Engineer: A tryptophan sits amid a cluster of aromatic rings in the site on our target, a nuclear transport factor 2 family protein.

The target sequence is: MIKENDVVKWMEEFRNAWVNKDKDRVLSLFSETKNYYERPFKSATTKEEIQSYWNDIDNLTDITLDYEIYAIENDVACIHWVNKYTYQEKRYHLDGVFMIKFDEFKNCIEFRQWWFME

The starting nanobody is: QVQLVESGGGSAQPGGSLRLSCAVSGSILNIDYMGWFRQAPGKQRELVARIDSDRDRTNYADSVKGRFTISRDNGWNTVYLQSNSLKPEDSAVYYCNVNLLIAMGGLYKDYWGQGTQVTVSS

Computed backbone of the complex, before any changes:
């Protein structure tokens, strides 16, 4: 069973990787992922597809990610987050939700998100 | 690096047809959509047709609905614009466009072709 501390550990690794633009670390968090949804309706199902979303993040700066865990049920965590970054001298602000399903080894096997950009 | 090459432009009579093609080189595993835009002299570039990677949903400018059809091959190596019932107001440079998704709501990346001229006589 997934516990709150397991989710915090995963989310802290994700946050640190994202803030530091550590593509390899991000991809290692998705190494067992079977369905990755960058947006609703279409999932990436291969490592190469997942990697393709992360290749072009180098131009983002001053990345911050704050989050809170809203619920954990049946090895699924629901996380509210606020993501901010700077691109071409403009500050961007996104508010979103992850729904992450974990396996028995605490790996992410399904990753879903919904977000809105202010 | 993604590169786009348009072909199939040229001259047509009113009521005629042209088929535009856009060849894609490079990797687009993170494709959001492909589309066609056009720009007439002194005008802003405008959307003509778009096909999304999500279930191949299409979107057309009102001025071309029923006359133009966007399509693609299975591998997104080529996108087509079948342009029927051409009118003089369809005369423009037509540009192919690809839009790619970036992680965590990062700003998307657009690629553009060099354009192909379509001229419909009056």
């Amino acid at each position: 069973m997934i516990k709150e501390n397991d989710v915090v550990k995963w989310m802290e690794e994700f946050r640190n990787a994202w803030v530091n633009k550590d593509k390899d670390r991000v991809l290692s968090l998705f190494s067992e992922t079977k369905n990755y949804y960058e947006r609703p309706f279409k999932s990436a199902t291969t490592k190469e597809e997942i990697q393709s979303y992360w290749n072009d993040i180098d131009n983002l700066t001053d990345i911050t990610l704050d989050y809170e865990i809203y619920a954990i049920e049946n090895d699924v965590a629901c996380i509210h987050w606020v993501n901010k970054y700077t691109y071409q001298e403009k500050r961007y602000h996104l508010d979103g939700v992850f729904m992450i399903k974990f396996d028995e080894f605490k790996n992410c096997i399904e990753f879903r998100q919904w977000w809105f950009m202010e | 690096q993604v590169q786009l090459v348009e072909s199939g432009g040229g001259s047509a009579q009113p009521g005629g047809s042209l088929r535009l093609s856009c060849a894609v080189s490079g990797s687009i595993l993170n494709i959001d959509y492909m589309g066609w835009f056009r720009q007439a002299p002194g005008k802003q570039r405008e959307l003509v047709a778009r096909i999304d990677s999500d279930r191949d949903r299409t979107n057309y400018a009102d001025s071309v609905k029923g006359r133009f059809t966007i399509s693609r091959d299975n591998g997104w190596n080529t996108v087509y614009l079948q342009s029927n019932s051409l009118k003089p107001e369809d005369s423009a440079v037509y540009y192919c466009n690809v839009n790619l998704l970036i992680a965590m709501g990062g700003l998307y990346k657009d690629y553009w072709g060099q354009g192909t001229q379509v001229t419909v006589s009056s």

Analyst: That is target Trp18, which joins Phe14, Trp54, Trp81 and Phe98 around Met104 of the binder's CDR3 loop. CDR1 and CDR2 meet a target loop carrying Arg39, Phe41 and Lys42. Numbering is sequential along each chain. All structures and outcomes here are computed, not measured.

Engineer: The first trial makes the binder replacements Leu29→Ser and Ile31→Phe in CDR1, and Asp54→Ile in CDR2. What happens?

Analyst: They are predicted to improve binding, and this becomes the reference, the design we build on. Position 29 shifts from target Glu48 to Glu49, and the backbones at 29 and 31 gain hydrogen bonds to target Lys42. Isoleucine may suit target Phe41 better than charged aspartate does, though no replacement earns the credit alone.

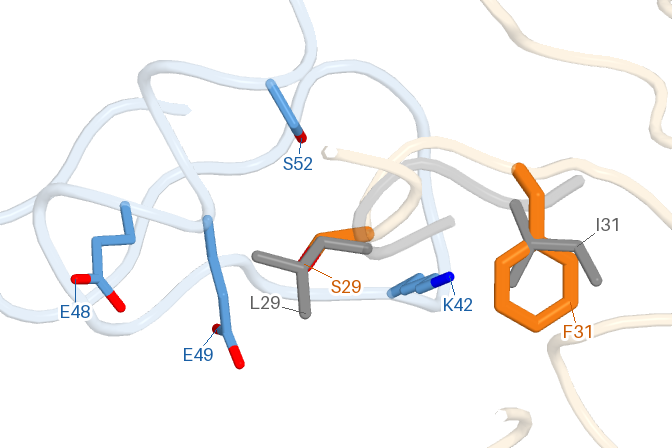
Leu29→Ser and Ile31→Phe near target Lys42 and Glu49, with old side chains gray, new ones orange and target residues blue. Each close-up shows one of several predicted models, with close polar atoms joined by dashes; only those that persist from model to model count as bonds in the text.

Engineer: What about Asp32→Glu in CDR1 with Met104→Ser?

Analyst: The pair is computed to be strongly unfavorable, and no reliable pose emerges. In the reference, Asp32 forms a salt bridge with target Arg39, while Met104 occupies the aromatic pocket. Small, polar serine probably fills that space poorly.

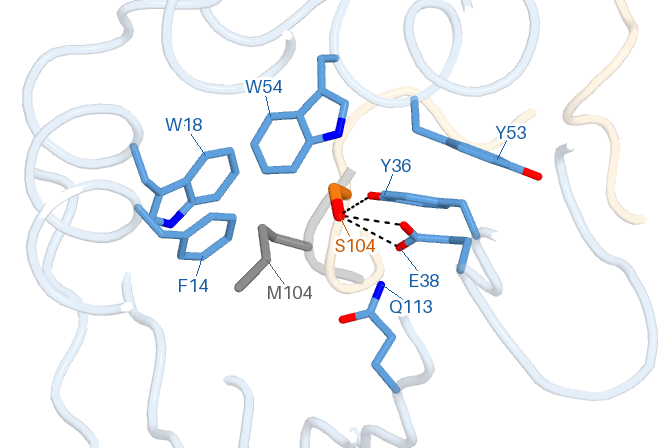
Met104→Ser near target Phe14, Trp18 and Trp54.

Engineer: And Ser29→Glu, Asp32→Glu and Met104→Ile?

Analyst: They are predicted to impair binding greatly. All three positions keep their partners, so their contacts don't explain it. Elsewhere, binder Lys109 loses target Asp56 and Tyr87.

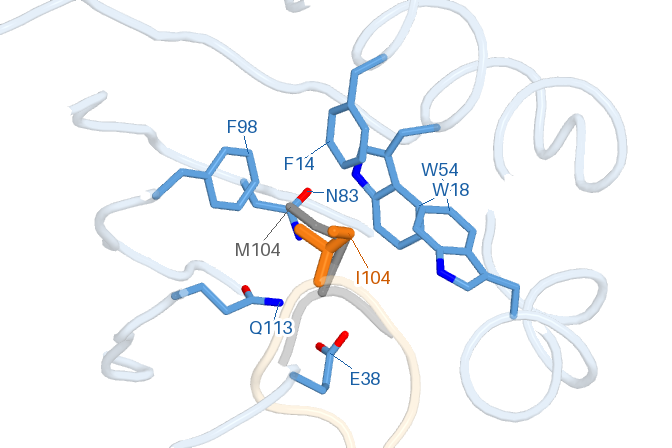
Met104→Ile near target Trp18, Trp54 and Phe98.

Engineer: How do Asp56→Gly in CDR2 and Lys109→Ile in CDR3 fare?

Analyst: They are computed to be favorable, and both enter the reference. Binder position 56 has no stable contact before or after. Ile109 gives up lysine's hydrogen bond to the target Asp56 backbone but stays against target Tyr87. A nonpolar neighbor may suit that ring, though the contacts don't establish the cause.

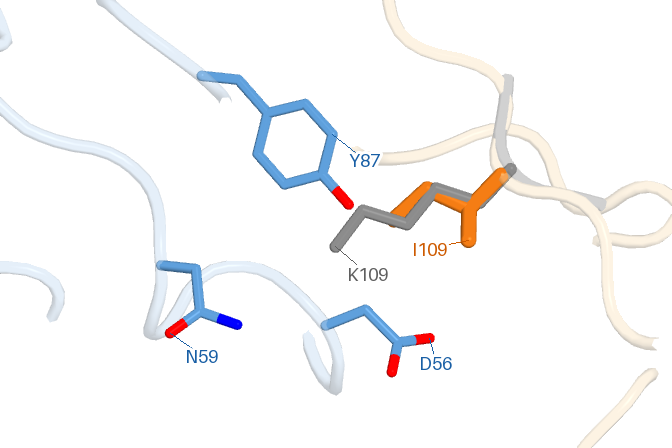
Lys109→Ile near target Asp56 and Tyr87.

Engineer: What follows from Ala103→Val and Met104→Pro in CDR3?

Analyst: A large impairment of binding is predicted. Position 103 loses its backbone hydrogen bond to target Tyr53 and lies against Trp18, Leu60 and Tyr85 instead. Proline misses target Phe14, Trp81 and Phe98, suggesting the loop sits differently.

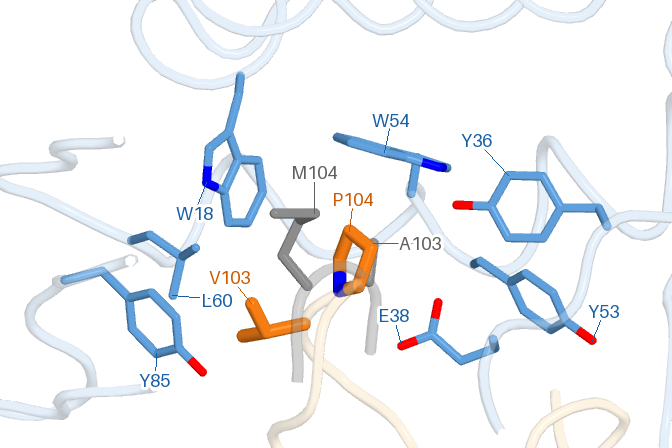
Ala103→Val and Met104→Pro near target Trp18, Tyr53 and Trp54.

Engineer: Take Ser29→Asn and Asn30→Tyr in CDR1, with Ser53→Thr in CDR2.

Analyst: That set is computed to be highly unfavorable. Tyr30 still touches target Ser52 but lacks asparagine's hydrogen bonds to it, and position 29 leaves target Glu49. Thr53 gains a hydrogen bond to target Lys42, apparently too little to compensate.

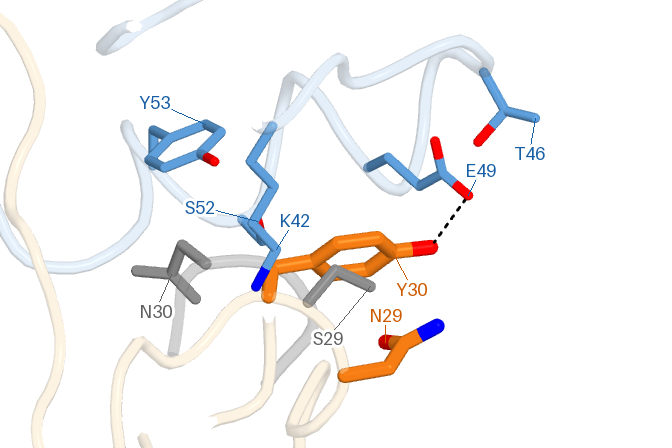
Asn30→Tyr and Ser29→Asn near target Glu49 and Ser52.

Engineer: What of Phe31→Asp with Leu100→Tyr in CDR3?

Analyst: Binding is predicted to be sharply impaired. Position 31 loses its backbone hydrogen bond to target Lys42, and binder Ile54 leaves target Phe41. Leu100 only grazes target Asp56, and tyrosine finds no lasting partner. The phenylalanine may help hold CDR1 in shape.

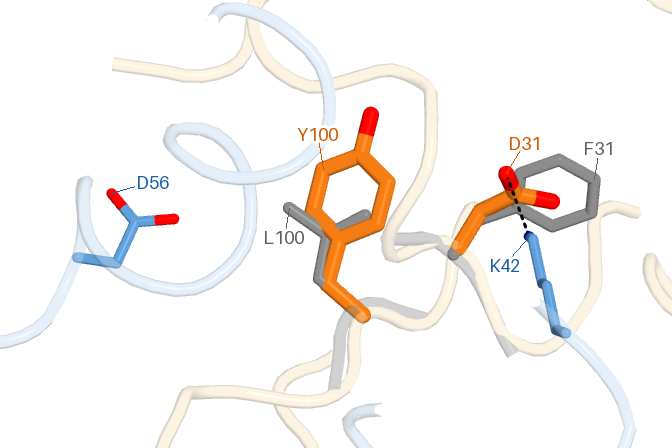
Phe31→Asp and Leu100→Tyr near target Lys42 and Asp56.

Engineer: Suppose Ser53→Arg comes with Gly105→Pro and Tyr108→Thr in CDR3.

Analyst: That is computed to be very unfavorable, with no dependable placement. In the reference, Ser53 touches target Lys42, Tyr108 meets target Trp115, and the Gly105 backbone hydrogen-bonds to target Glu38 and Tyr85. Proline, rigid and lacking an amide hydrogen, could disrupt that bonding.

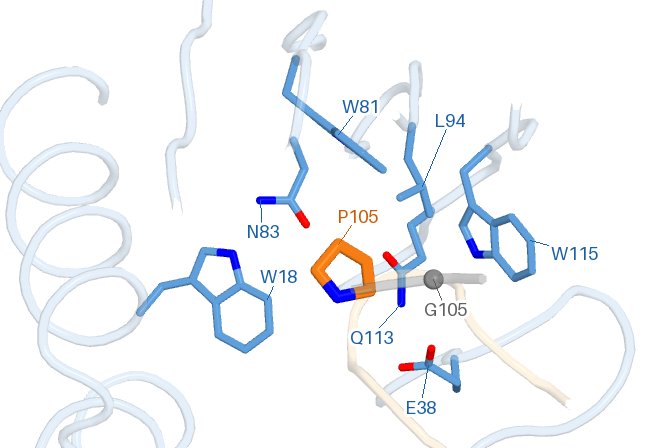
Gly105→Pro near target Glu38, Asn83 and Trp115.

Engineer: And Phe31→Ile with Met104→Pro?

Analyst: This trial is predicted to impair binding severely. Ile31 drops the hydrogen bond to target Lys42. Proline retains target Phe14, Trp18 and Trp54 but not Trp81, Asn83 or Phe98, presumably because it is too short.

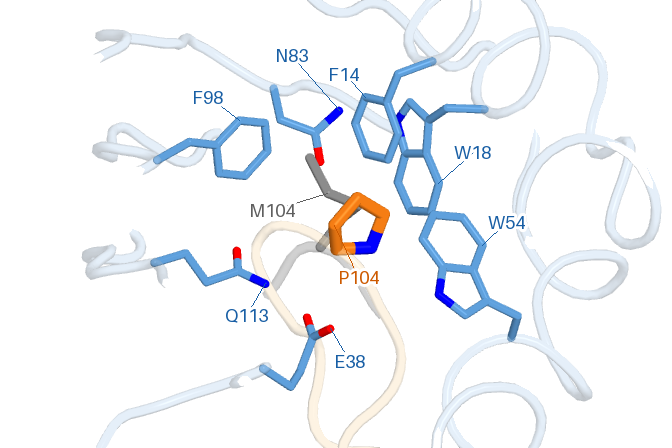
Met104→Pro near target Phe14, Asn83 and Phe98.

Engineer: How about Leu101→Ile and Gly106→Met, both in CDR3?

Analyst: Together they are computed to be strongly unfavorable. Isoleucine, which branches nearer the backbone, keeps target Arg39 and Tyr53 but loses Glu38 and Trp115. Met106 rests on target Trp115, which glycine only brushes. Several CDR1 hydrogen bonds disappear, perhaps because the binder shifts.

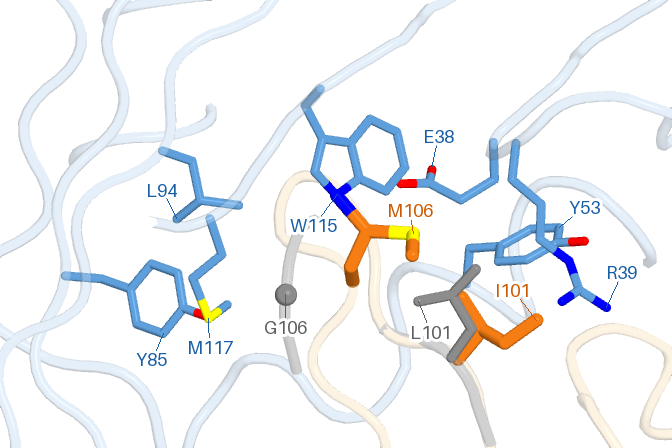
Leu101→Ile and Gly106→Met near target Arg39, Tyr53 and Trp115.

Engineer: What does Met104→Pro do alongside Leu107→Ile?

Analyst: The pair is predicted to impair binding greatly. Proline again reaches only part of the pocket. Ile107 keeps leucine's packing against target Tyr85, Tyr87 and Tyr92, but both it and Gly105 lose their backbone hydrogen bonds to Tyr85.

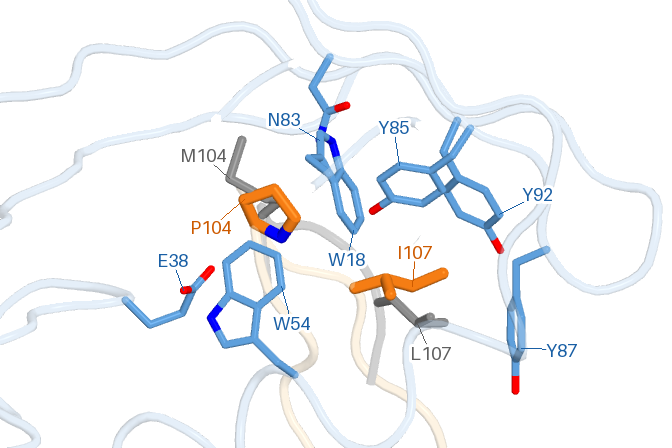
Met104→Pro and Leu107→Ile near target Trp18, Tyr85 and Tyr87.

Engineer: Consider Ser53→Gly, Leu101→Tyr and Gly106→Trp.

Analyst: They are computed to be highly unfavorable, and the pose is uncertain. Glycine removes the side chain touching target Lys42. Leu101 and Gly106 both lie near target Trp115, where two large rings may not fit.

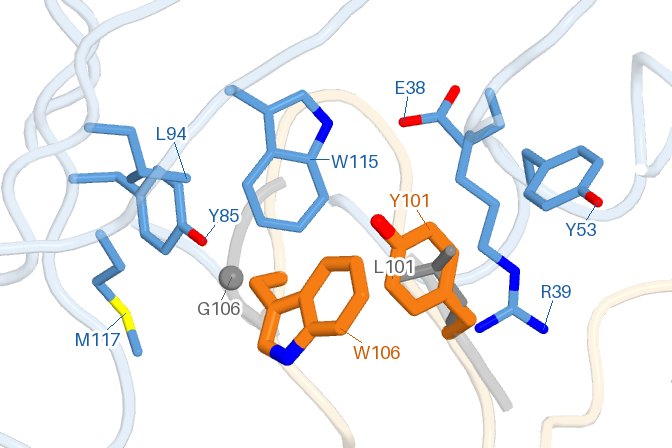
Gly106→Trp and Leu101→Tyr near target Tyr53, Tyr85 and Trp115.

Engineer: And Met104→Pro, Tyr108→Phe and Ile109→Val?

Analyst: Severely impaired binding is predicted, without a trustworthy structure. The replacements at 108 and 109 trim side chains that meet target Trp115 and Tyr87. Losing methionine's reach seems the larger disturbance, but this trial cannot separate them.

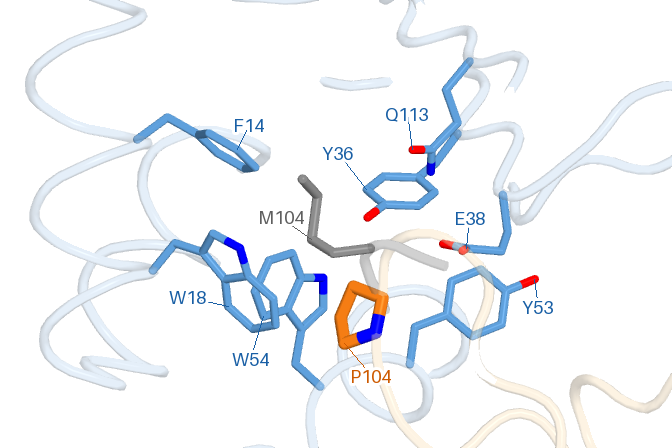
Met104→Pro near target Phe14, Trp18 and Trp54.

Engineer: What about Ser27→His in CDR1 with Gly106→Leu?

Analyst: That is computed to be very unfavorable. Histidine loses serine's hydrogen bond to target Asn55. Leu106 settles against target Tyr85, while binder Gly105 and Leu107 lose their hydrogen bonds to it, so the added bulk may displace the backbone.

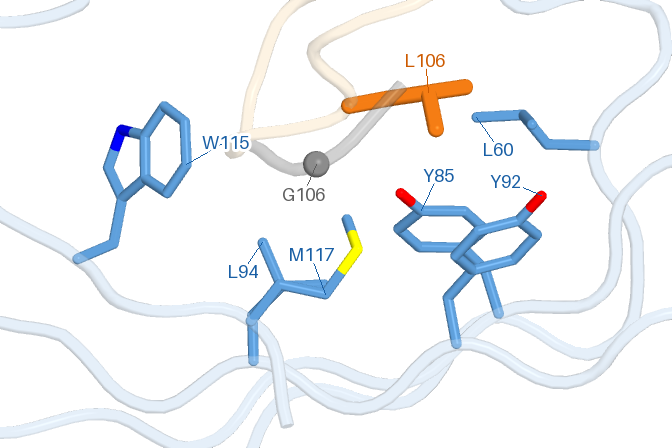
Gly106→Leu near target Tyr85, Tyr92 and Trp115.

Engineer: How do Leu101→Phe and Gly105→Arg compare with the reference?

Analyst: They are predicted to impair binding sharply, leaving no credible pose. Phenylalanine may crowd leucine's place by target Arg39 and Tyr53, and arginine probably lacks room where glycine approaches target Glu38 and Tyr85.

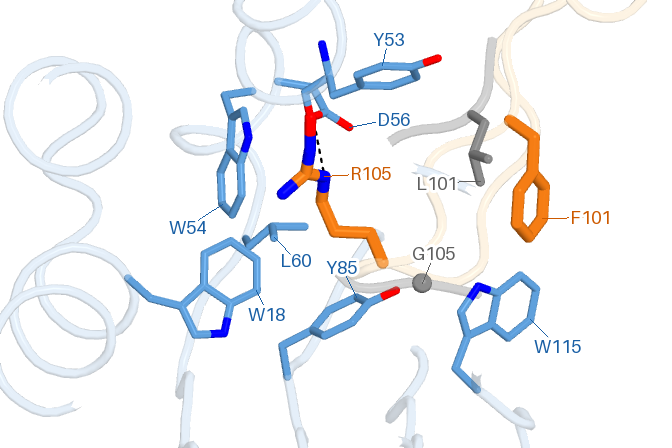
Gly105→Arg and Leu101→Phe near target Tyr53, Tyr85 and Trp115.

Engineer: What if Asp32→Glu accompanies Met104→Pro?

Analyst: The result is computed to be unfavorable. Glu32 preserves the salt bridge to target Arg39. Proline gives up packing with target Trp81, Asn83 and Phe98, along with the backbone hydrogen bond to Glu38, consistent with an underfilled pocket.

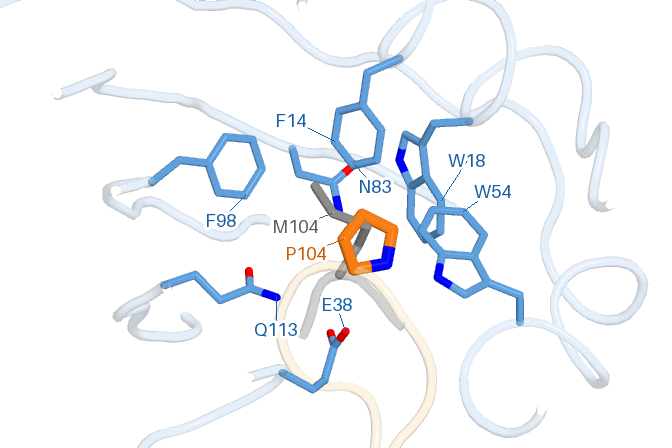
Met104→Pro near target Glu38, Asn83 and Phe98.

Engineer: And Asn30→Leu, Ile54→Leu and Gly105→Phe?

Analyst: These are computed to be strongly unfavorable, and no clear pose results. Leu30 cannot reproduce asparagine's side-chain hydrogen bond to target Ser52, and a ring at 105 may clash near target Glu38. The replacement facing target Phe41, at 54, is chemically milder.

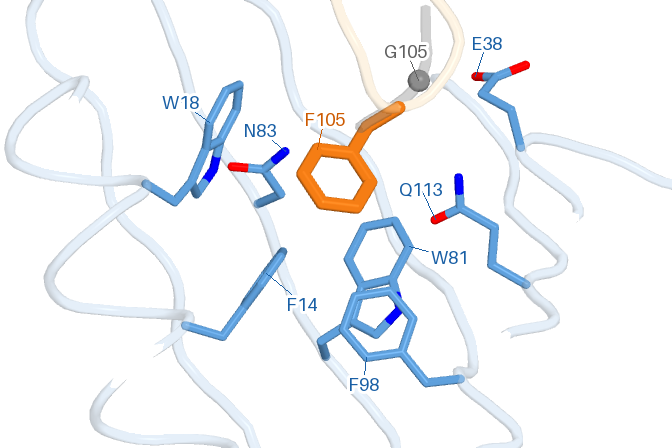
Gly105→Phe near target Trp18, Glu38 and Trp81.

Engineer: Which design is best overall?

Analyst: The reference from the fourth trial, carrying Leu29→Ser, Ile31→Phe, Asp54→Ile, Asp56→Gly and Lys109→Ile. Together these are predicted to improve binding greatly over the start, with a confidently modelled interface.

Its sequence is: QVQLVESGGGSAQPGGSLRLSCAVSGSISNFDYMGWFRQAPGKQRELVARIDSIRGRTNYADSVKGRFTISRDNGWNTVYLQSNSLKPEDSAVYYCNVNLLIAMGGLYIDYWGQGTQVTVSS

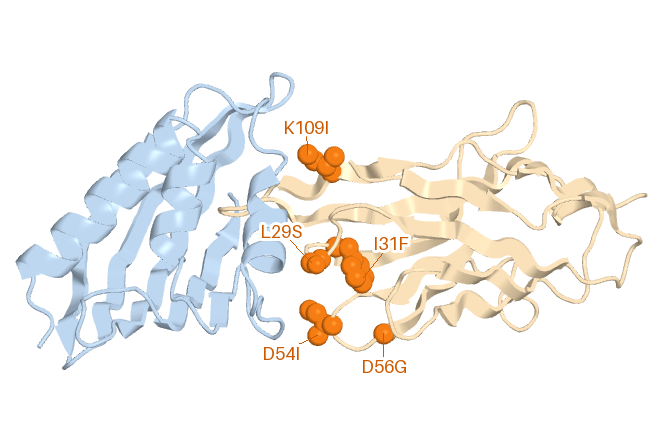
The final complex, with the target pale blue, the binder pale orange and side chains that differ from the start as orange spheres.

Engineer: So what does this target want from a binder?

Analyst: The predictions favor a long, flexible, nonpolar methionine at binder position 104, reaching across the aromatic pocket. Around it they favor leucines at 101 and 107, small Ala103, and glycines at 105 and 106, which probably let the backbone bond to target Glu38 and Tyr85. Farther out, they favor polar Ser27, Ser29 and Asn30 along the target helix, Phe31 with its backbone bonded to target Lys42, Asp32 opposite target Arg39, and isoleucines at 54 and 109 against target Phe41 and Tyr87.

They disfavor designs with serine, isoleucine or proline at 104, anything larger than glycine at 105 or 106, a reshaped side chain at 101, or tyrosine or leucine at 30. Because every trial combines replacements, each preference at a single position remains an inference.